The target is the addiction module toxin RelE from the Microgenomates group, possibly a single domain of it: MFKYEFTSKSLKQLRKLDRNIQFKIINKLDEICSHEKLSANANIEHLTNFKIGEYRTRIGNYRIIFDLENDTLVILKVGHRKDVYK

The starting antibody Fv, numbered sequentially along each chain: VH: EVQLVESGGGLVKPGGSLRLSCAASGFTFSNAWMNWVRQAPGKGLEWVGRIKSKADGYPTDYAAPVKGRFTISRDDSKNTLYLQMNSLKSEDTAVYYCTTDPDDDSDDDGTDYWGQGTLVTVSS VL: QSVLTQPPSVSGAPGQRVTISCTGSSSNYIFLGLVYWYQQLPGTAPKLIIYGNTFRASGVPDRFSASKSGPSASLAITGLQAEDEADYYCQSGDSSSNNLEVFGTGTKVTVL

Structure prediction before any mutation:
Amino acid sequence: MFKYEFTSKSLKQLRKLDRNIQFKIINKLDEICSHEKLSANANIEHLTNFKIGEYRTRIGNYRIIFDLENDTLVILKVGHRKDVYK
Amino acid sequence: EVQLVESGGGLVKPGGSLRLSCAASGFTFSNAWMNWVRQAPGKGLEWVGRIKSKADGYPTDYAAPVKGRFTISRDDSKNTLYLQMNSLKSEDTAVYYCTTDPDDDSDDDGTDYWGQGTLVTVSS
Amino acid sequence: QSVLTQPPSVSGAPGQRVTISCTGSSSNYIFLGLVYWYQQLPGTAPKLIIYGNTFRASGVPDRFSASKSGPSASLAITGLQAEDEADYYCQSGDSSSNNLEVFGTGTKVTVL
Repeated sequence: MFKYEFTSKSLKQLRKLDRNIQFKIINKLDEICSHEKLSANANIEHLTNFKIGEYRTRIGNYRIIFDLENDTLVILKVGHRKDVYK
Repeated sequence: EVQLVESGGGLVKPGGSLRLSCAASGFTFSNAWMNWVRQAPGKGLEWVGRIKSKADGYPTDYAAPVKGRFTISRDDSKNTLYLQMNSLKSEDTAVYYCTTDPDDDSDDDGTDYWGQGTLVTVSS
Repeated sequence: QSVLTQPPSVSGAPGQRVTISCTGSSSNYIFLGLVYWYQQLPGTAPKLIIYGNTFRASGVPDRFSASKSGPSASLAITGLQAEDEADYYCQSGDSSSNNLEVFGTGTKVTVL
């Protein structure tokens, strides 16, 4: 079973989003972590040409960038696609 | 250092009105979202409502038991939060706290501030 | 009807571990949002101890920890001390409305 944790930076990013978007992001992360294997999540991309993080997933126009450390998704960035890569 | 000081509590009859104030200092008040939280004697915490910052345009939200009767406002030039309470009921008897979650991107994560509370008693 | 349910009380001897659960119990609640935990010592205002599901507030000893799993959150106090005797509340957003906040029902921790 996977778990996820925010960093201080990504938590601040999440808290600035509208509450309905916060719930969508949190529910997405809970769903991803409900699977025994990360590969069971078709909506996860491994990033090879970005220095922003190892993985990306999305919900609508929003992006979640994370590293995988053992069984923990360390959430590095969350935000609208127009902002999250800056 | 941050301070929040509530005032204006007291005894009021059912159907009456009362206005609470919360004086704030030690942070940039206009950037902060402000809440009112109440606690009836011997009971748990109950969120009353929130007013967002100047940048958000000051939207307010209220818990169902007080919606339509209570109004949250703020005066950023005076660093003061207000709670106007109308049509008071015995169920509104509580200590009322103002709270802040200062809106900033600084390293002050995990701080919120609470006032000491002010007692409102609604009784015949 | 949005309620965060906590046990009314838990108790432990000094040095023991206690846990406090926080679970959504509305027909519209499936998962919690971000979860915050507050300690209220007798006769005082509440104090934030945990924010953002797992982060300790400034000055909070590391014997306080928290976790979240789907619709449930938990606060753990290890090495229980007499000064930990207090009421504890979880707080989260109301999933039926993106603008409302809900406190849990509260848990009295008694140190035996």

None of these designs has been made or tested, so every structure and every effect on binding is a computed prediction.

Trial 1. What happens when heavy-chain D101F and light-chain S95I put hydrophobic side chains into CDR-H3 and CDR-L3?

Result: The variant is predicted to bind more weakly than the starting design. Heavy-chain Asp101 forms a salt bridge with target Arg15, and light-chain Ser95 rests against target Phe23. Phenylalanine cannot replace that charge pairing, a plausible cost, but the variant cannot be placed reliably on the target, so its contacts are unknown.

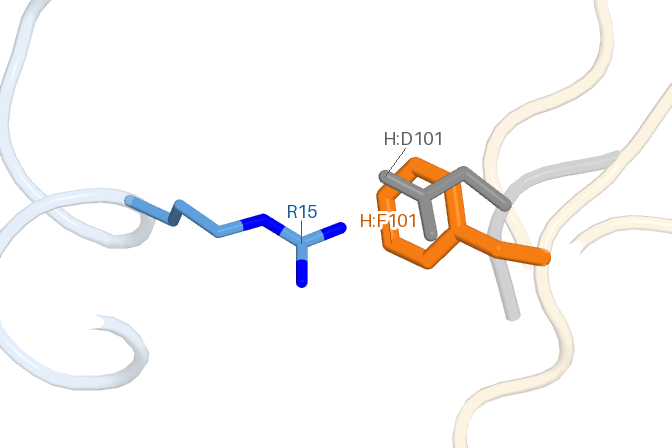
Heavy-chain D101F beside target Arg15, overlaid on the earlier pose, with the old side chain gray, the new one orange and the target blue. Each close-up shows one of several predicted models, with close polar atoms joined by dashes; the description keeps to bonds found in a majority of the models.

Trial 2. How does the design respond to two new charges, light-chain F31E and S95R?

Result: The pair is expected to reduce affinity. Light-chain Phe31, in CDR-L1, lies against target Asn27. A glutamate there gives up the aromatic surface and might be repelled by nearby target Asp30, though no dependable structure shows which substitution matters.

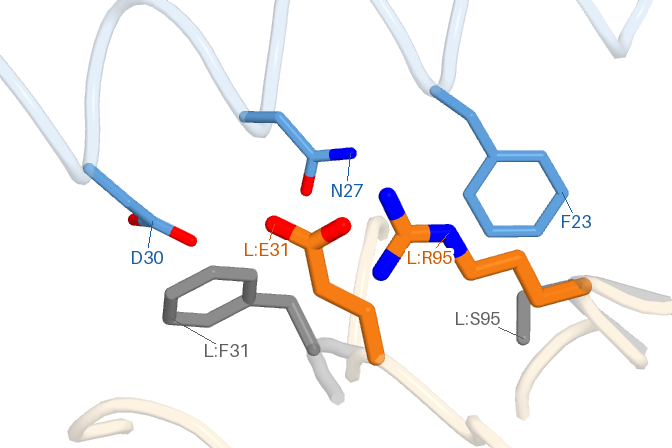
Light-chain F31E and S95R on the earlier pose, with target Phe23, Asn27 and Asp30.

Trial 3. What about heavy-chain S106K and D109G with light-chain F31L and S92T?

Result: By the model, this variant is less likely to bind. Heavy-chain Asp109 forms a salt bridge with target Lys12, which heavy-chain Ser106 grazes. Removing the acid while adding a lysine may turn attraction into repulsion. On the light chain, Leu31 offers target Asn27 less surface, and Ser92 has no lasting target contact to lose.

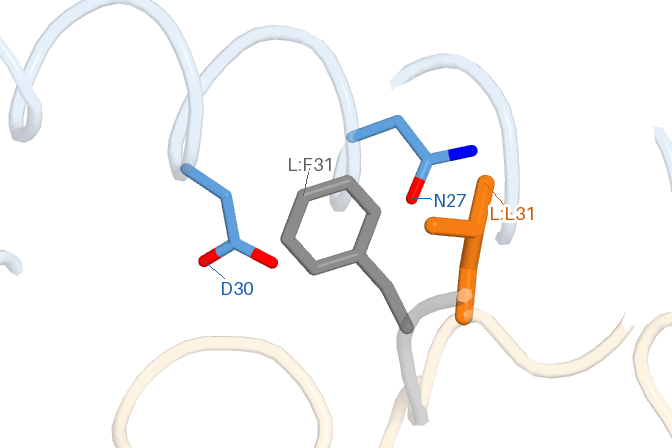
Light-chain F31L on the earlier pose, near target Asn27 and Asp30.

Trial 4. Where do heavy-chain D105Q and D109R, with light-chain F55Y and S95W, lead?

Result: Weaker binding is predicted. Two acids near target Lys12 disappear, and one becomes a positive charge, probably a poor match for lysine. Light-chain Phe55, in CDR-L2, covers target Phe6, Thr7 and Leu11. How its added hydroxyl or the bulky light-chain Trp95 would fit is unresolved.

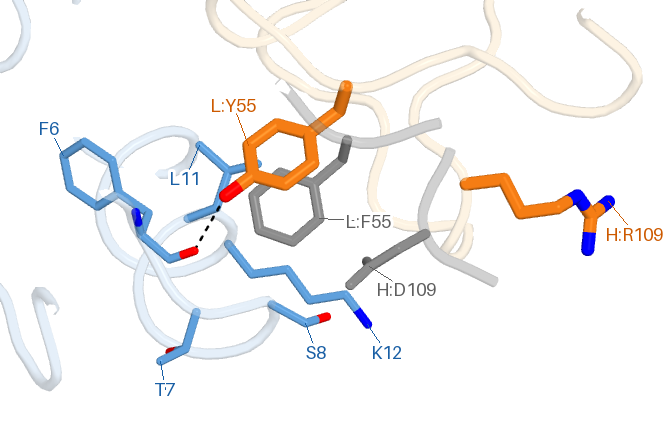
Light-chain F55Y and heavy-chain D109R, with target Phe6, Thr7, Ser8, Leu11 and Lys12.

Trial 5. What follows from heavy-chain S106N and light-chain L32P, Y36F and S95N?

Result: These substitutions are expected to reduce affinity, leaving the starting design as the best design so far. Most of the original contacts here are glancing: heavy-chain Ser106 with target Lys12, light-chain Leu32 with target Phe23 and Ile26, and light-chain Tyr36 with target Arg15. They explain little, although proline might distort CDR-L1.

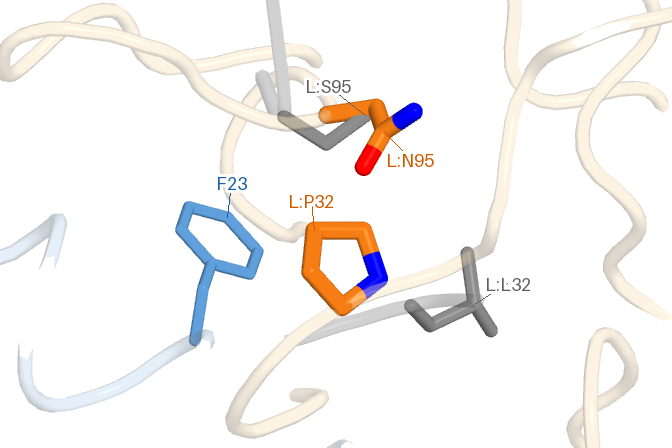
Light-chain L32P and S95N on the earlier pose, beside target Phe23.

Trial 6. What do heavy-chain D107S and light-chain G93L do together?

Result: The variant is predicted to bind more tightly, and both substitutions carry forward in the best design so far. Light-chain Gly93 only skims target Arg19 and Phe23, whereas leucine settles against both, plausibly filling space between the arginine's carbon chain and the aromatic ring. Heavy-chain position 107 has no consistent target contact before or after, though its contribution cannot be separated. Elsewhere, heavy-chain Asp101 and Asp103 gain salt bridges to target Arg19 and Arg15, respectively, and light-chain Phe31 reaches target Phe23.

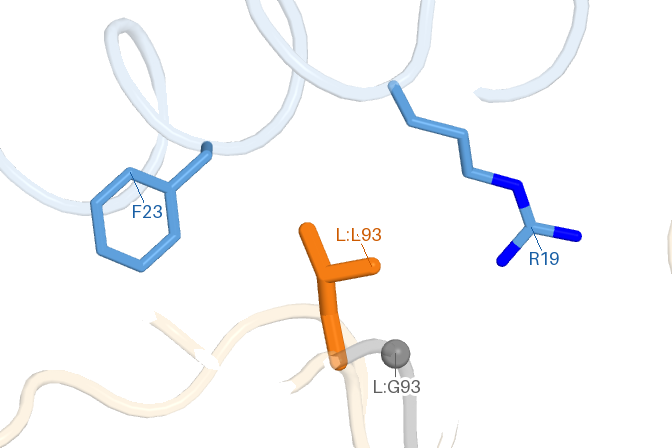
Light-chain G93L with target Arg19 and Phe23.

Trial 7. How does this design take heavy-chain R50E, D101S and P102V plus light-chain G33E?

Result: It becomes far less likely to bind, by the model. On the heavy chain, replacing Arg50 removes a like charge near target Arg19, but replacing Asp101 removes a salt bridge to that same residue. Light-chain Glu33 would bring bulk and charge beside hydrophobic target Phe23 and Ile26. These costs may outweigh any relief from repulsion.

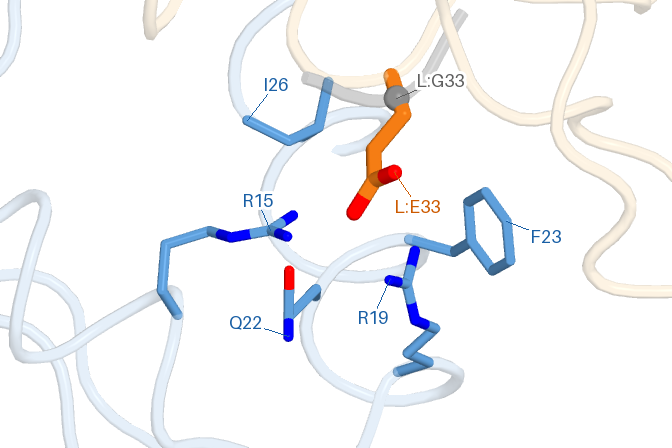
Light-chain G33E among target Arg15, Arg19, Gln22, Phe23 and Ile26.

Trial 8. What is the effect of light-chain F55Y and E101W?

Result: Affinity is expected to fall sharply. Light-chain Glu101, in CDR-L3, makes a salt bridge with target Arg19 that tryptophan cannot supply. Light-chain Tyr55 also adds a polar group near target Phe6 and Leu11. Either could matter, and the model offers no trustworthy arrangement to decide between them.

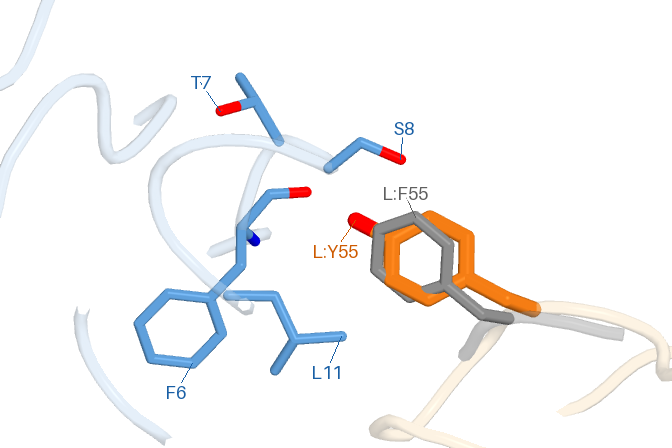
Light-chain F55Y on the earlier pose, facing target Phe6, Thr7, Ser8 and Leu11.

Trial 9. What if heavy-chain P102L and D105E accompany light-chain G52A and S95L?

Result: The variant is predicted to bind much more weakly. The backbone of heavy-chain Pro102 hydrogen-bonds to target Arg15, and the rigid ring may help shape CDR-H3. Heavy-chain Asp105 and light-chain Gly52 only brush target Lys16 and Leu11, respectively, while light-chain Leu95 adds bulk beside target Phe23. The new contacts are uncertain.

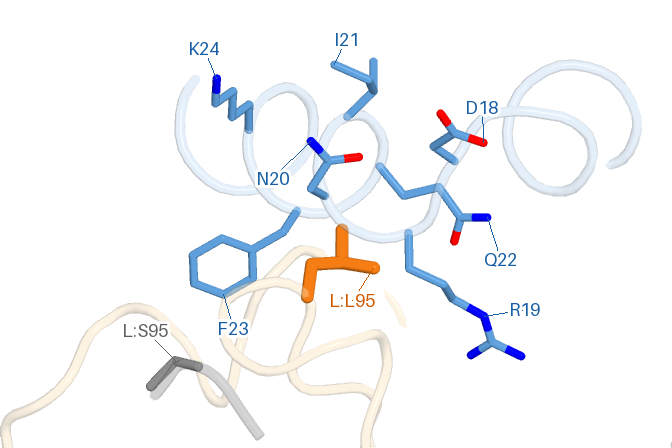
Light-chain S95L on the earlier pose, along target Asp18 to Lys24.

Trial 10. How do heavy-chain D101P and light-chain L32V, L34F and N99Y fare?

Result: The model makes binding much less likely. Proline cannot keep the salt bridge from heavy-chain Asp101 to target Arg19. Light-chain Leu34 nestles among target Leu11, Leu14 and Ile26, a hydrophobic patch where phenylalanine may be too large. The other two positions make only marginal contact beforehand.

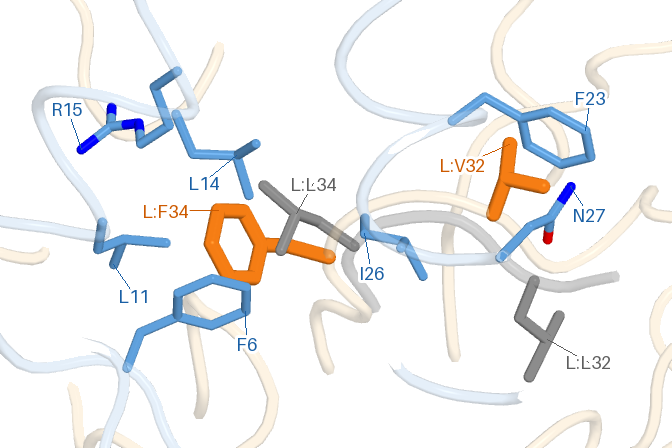
Light-chain L34F and L32V on the earlier pose, near target Leu11, Leu14, Phe23 and Ile26.

Trial 11. What comes of replacing two asparagines, through light-chain N53W and N98L?

Result: The pair is expected to reduce affinity. Light-chain Asn53 lies at the fringe of target Tyr4 and Phe6, and light-chain Asn98 leans on target Asn20. Leucine may suit that polar neighbour poorly, or tryptophan may lack room, but the contacts do not settle the cause.

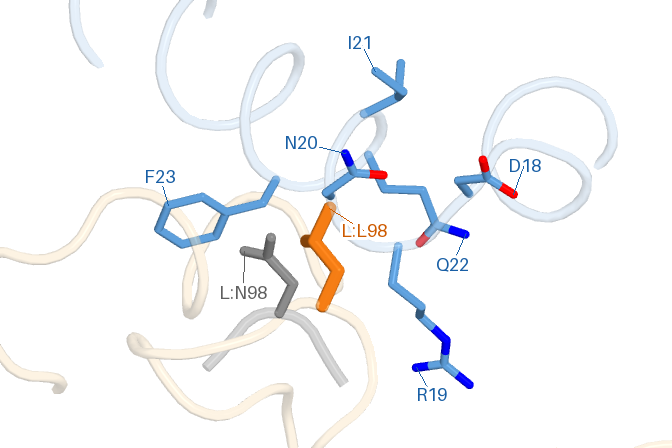
Light-chain N98L on the earlier pose, along target Asp18 to Phe23.

Trial 12. What happens with heavy-chain D101L and light-chain E101Q?

Result: Much weaker binding is predicted. Both original acids form salt bridges with target Arg19, and both replacements are neutral. Glutamine nearly preserves the shape of glutamate, and leucine roughly that of aspartate, which suggests that charge matters at one or both positions.

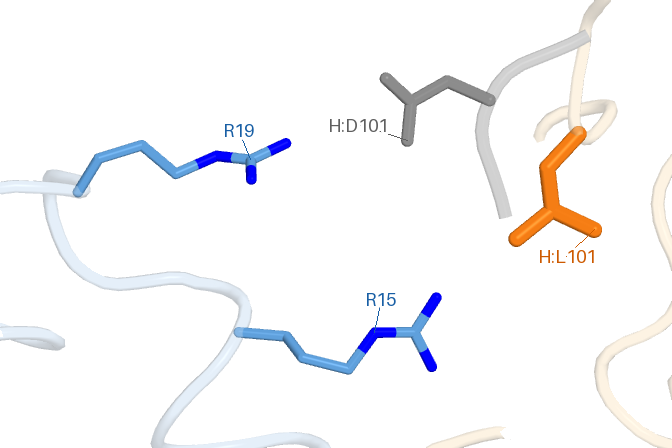
Heavy-chain D101L on the earlier pose, with target Arg15 and Arg19.

Trial 13. How about heavy-chain W33F with light-chain F31Y, G52T and F55I?

Result: This combination is far less likely to bind, by the model. Heavy-chain Trp33, in CDR-H1, just reaches target Arg19, and light-chain Phe31 presses against target Phe23 and Asn27. Light-chain positions 52 and 55 both face target Leu11, where two branched side chains might crowd each other. Without a reliable complex, that remains a guess.

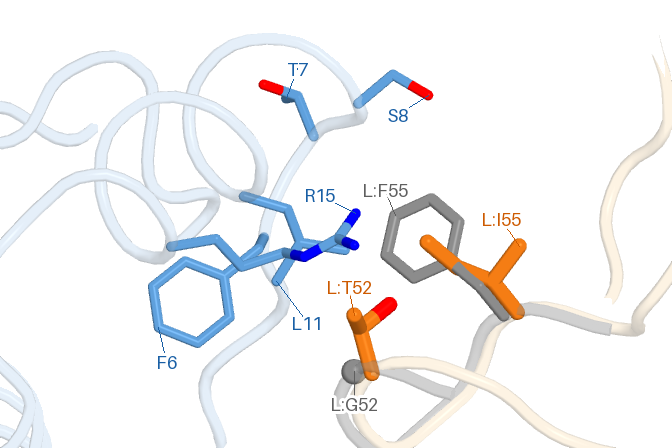
Light-chain F55I and G52T on the earlier pose, near target Phe6, Thr7, Ser8 and Leu11.

Trial 14. What do heavy-chain P102W and light-chain L32N, F55S and S95M bring?

Result: They are expected to reduce affinity greatly. Replacing heavy-chain Pro102 may disturb its backbone hydrogen bond to target Arg15. The light chain also trades two hydrophobic side chains for polar ones, and its small Ser55 would probably cover little of target Phe6 and Leu11.

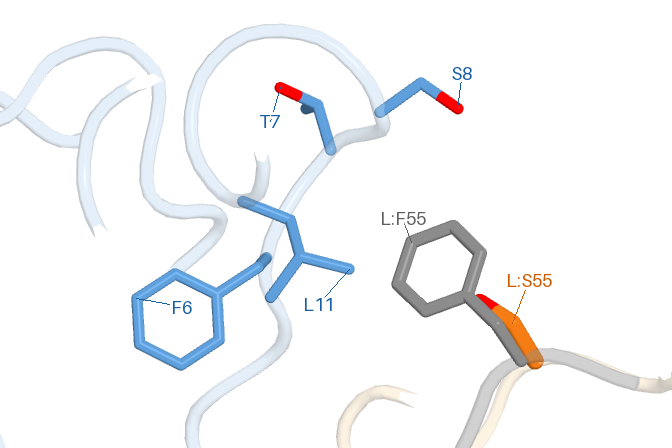
Light-chain F55S on the earlier pose, beside target Phe6, Thr7, Ser8 and Leu11.

Trial 15. What if heavy-chain P102V joins three aromatic substitutions, light-chain F31Y, L34F and F55W?

Result: The variant is predicted to bind far more weakly. All three light-chain positions already sit against the target, spanning its Phe6, Leu11, Phe23 and Ile26, and all three grow. Overcrowding is a reasonable inference, although the missing heavy-chain proline could also be responsible.

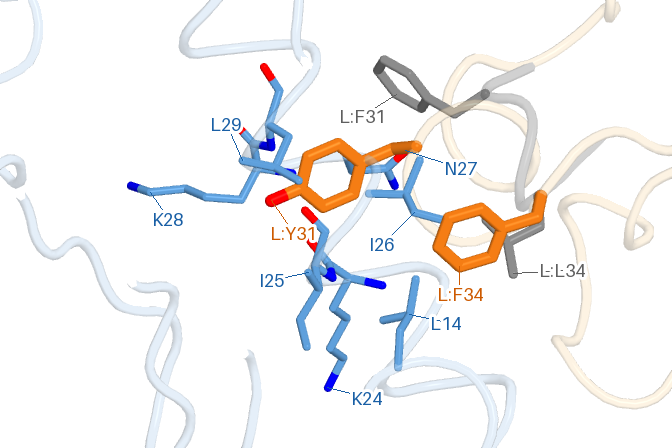
Light-chain L34F and F31Y on the earlier pose, with target Leu14, Ile26 and Asn27.

Trial 16. Where do heavy-chain P102E, D103E and D105S, with light-chain L93R, leave the design?

Result: A large drop in affinity is expected. Heavy-chain Asp103 bridges to both target Arg15 and Arg19, and a longer acid next to a replaced proline may miss that geometry. Light-chain Arg93 would put a positive charge where leucine meets target Arg19 and Phe23, possibly causing repulsion.

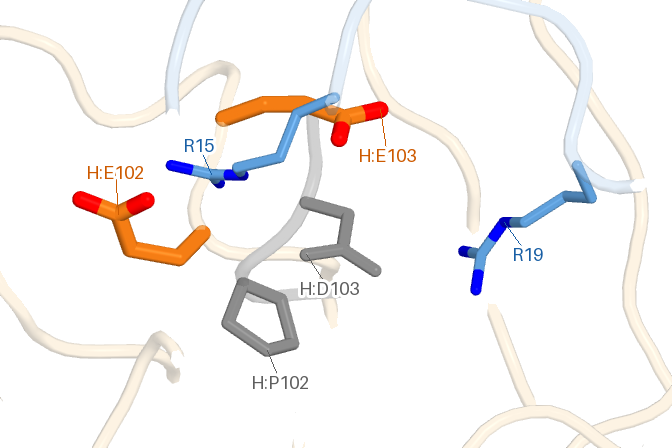
Heavy-chain D103E and P102E on the earlier pose, with target Arg15 and Arg19.

Trial 17. What comes of light-chain L34I, F55L, S95R and L100P?

Result: The variant is predicted to bind much more tightly than the best design so far, and all four substitutions are kept. On the light chain, Ile34 retains target Leu11, Leu14 and Ile26 and adds target Phe6, while Pro100 lies against target Arg19, where leucine had no stable contact. Light-chain Arg95 still meets target Phe23, and light-chain Leu55 keeps only target Thr7.

The whole binder also shifts. Heavy-chain Trp33 now rests on target Arg15 and Lys16, although heavy-chain Arg50 brings a like charge near target Arg15. Heavy-chain Asp101 and Asp103 lose their bridges to target Arg19, and heavy-chain Pro102 loses its hydrogen bond. The gain may reflect a better overall fit, and no single substitution can claim it: light-chain S95R also appears in trial 2, with the opposite outcome.

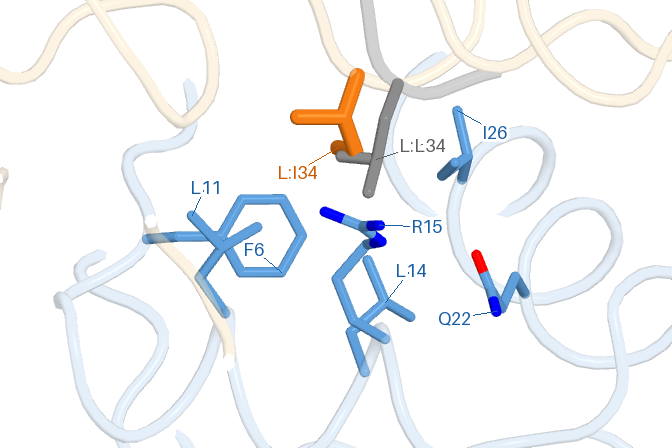
Light-chain L34I among target Phe6, Leu11, Leu14, Arg15, Gln22 and Ile26.

The best design overall carries heavy-chain D107S and light-chain L34I, F55L, G93L, S95R and L100P. It is predicted to bind much more tightly than the starting design, with moderate confidence in its modelled interface.

Its sequence: VH: EVQLVESGGGLVKPGGSLRLSCAASGFTFSNAWMNWVRQAPGKGLEWVGRIKSKADGYPTDYAAPVKGRFTISRDDSKNTLYLQMNSLKSEDTAVYYCTTDPDDDSSDDGTDYWGQGTLVTVSS VL: QSVLTQPPSVSGAPGQRVTISCTGSSSNYIFLGIVYWYQQLPGTAPKLIIYGNTLRASGVPDRFSASKSGPSASLAITGLQAEDEADYYCQSLDRSSNNPEVFGTGTKVTVL

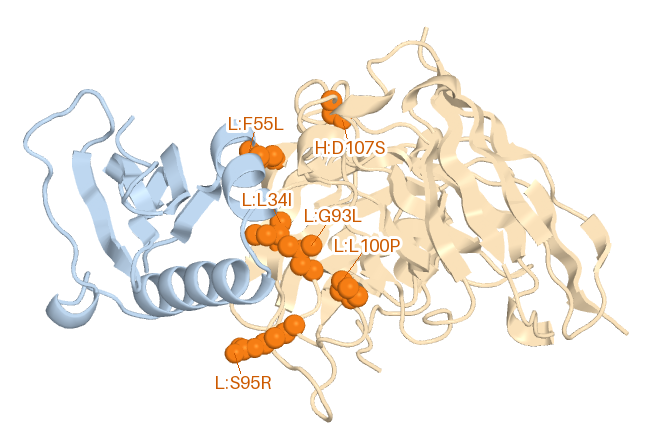
The final complex, with the target pale blue, the binder pale orange and the substituted side chains as orange spheres.

What, then, does this target want from a binder? The predictions favor acids facing its basic helix. Heavy-chain Asp101 and Asp103 and light-chain Glu101 converge on target Arg15, while heavy-chain Asp109 and Asp105 pair with target Lys12 and Lys16, respectively. Light-chain Lys68 supplies the opposite charge for target Asp30.

They also favor medium-sized aliphatic side chains on the light chain: Ile34 against target Phe6, Leu11, Leu14 and Ile26, Leu93 against target Arg15 and Phe23, and Pro100 against target Arg19. Aromatic packing comes from heavy-chain Trp33 on target Arg15 and Lys16, and from light-chain Tyr51 on target Ser8 and Leu11.

The predictions disfavor combinations that remove the salt-bridging acids, replace heavy-chain Pro102, or put larger aromatics at light-chain positions 34 and 55. Because every trial changes several residues, these preferences are inferred from combinations and may depend on the neighbouring side chains.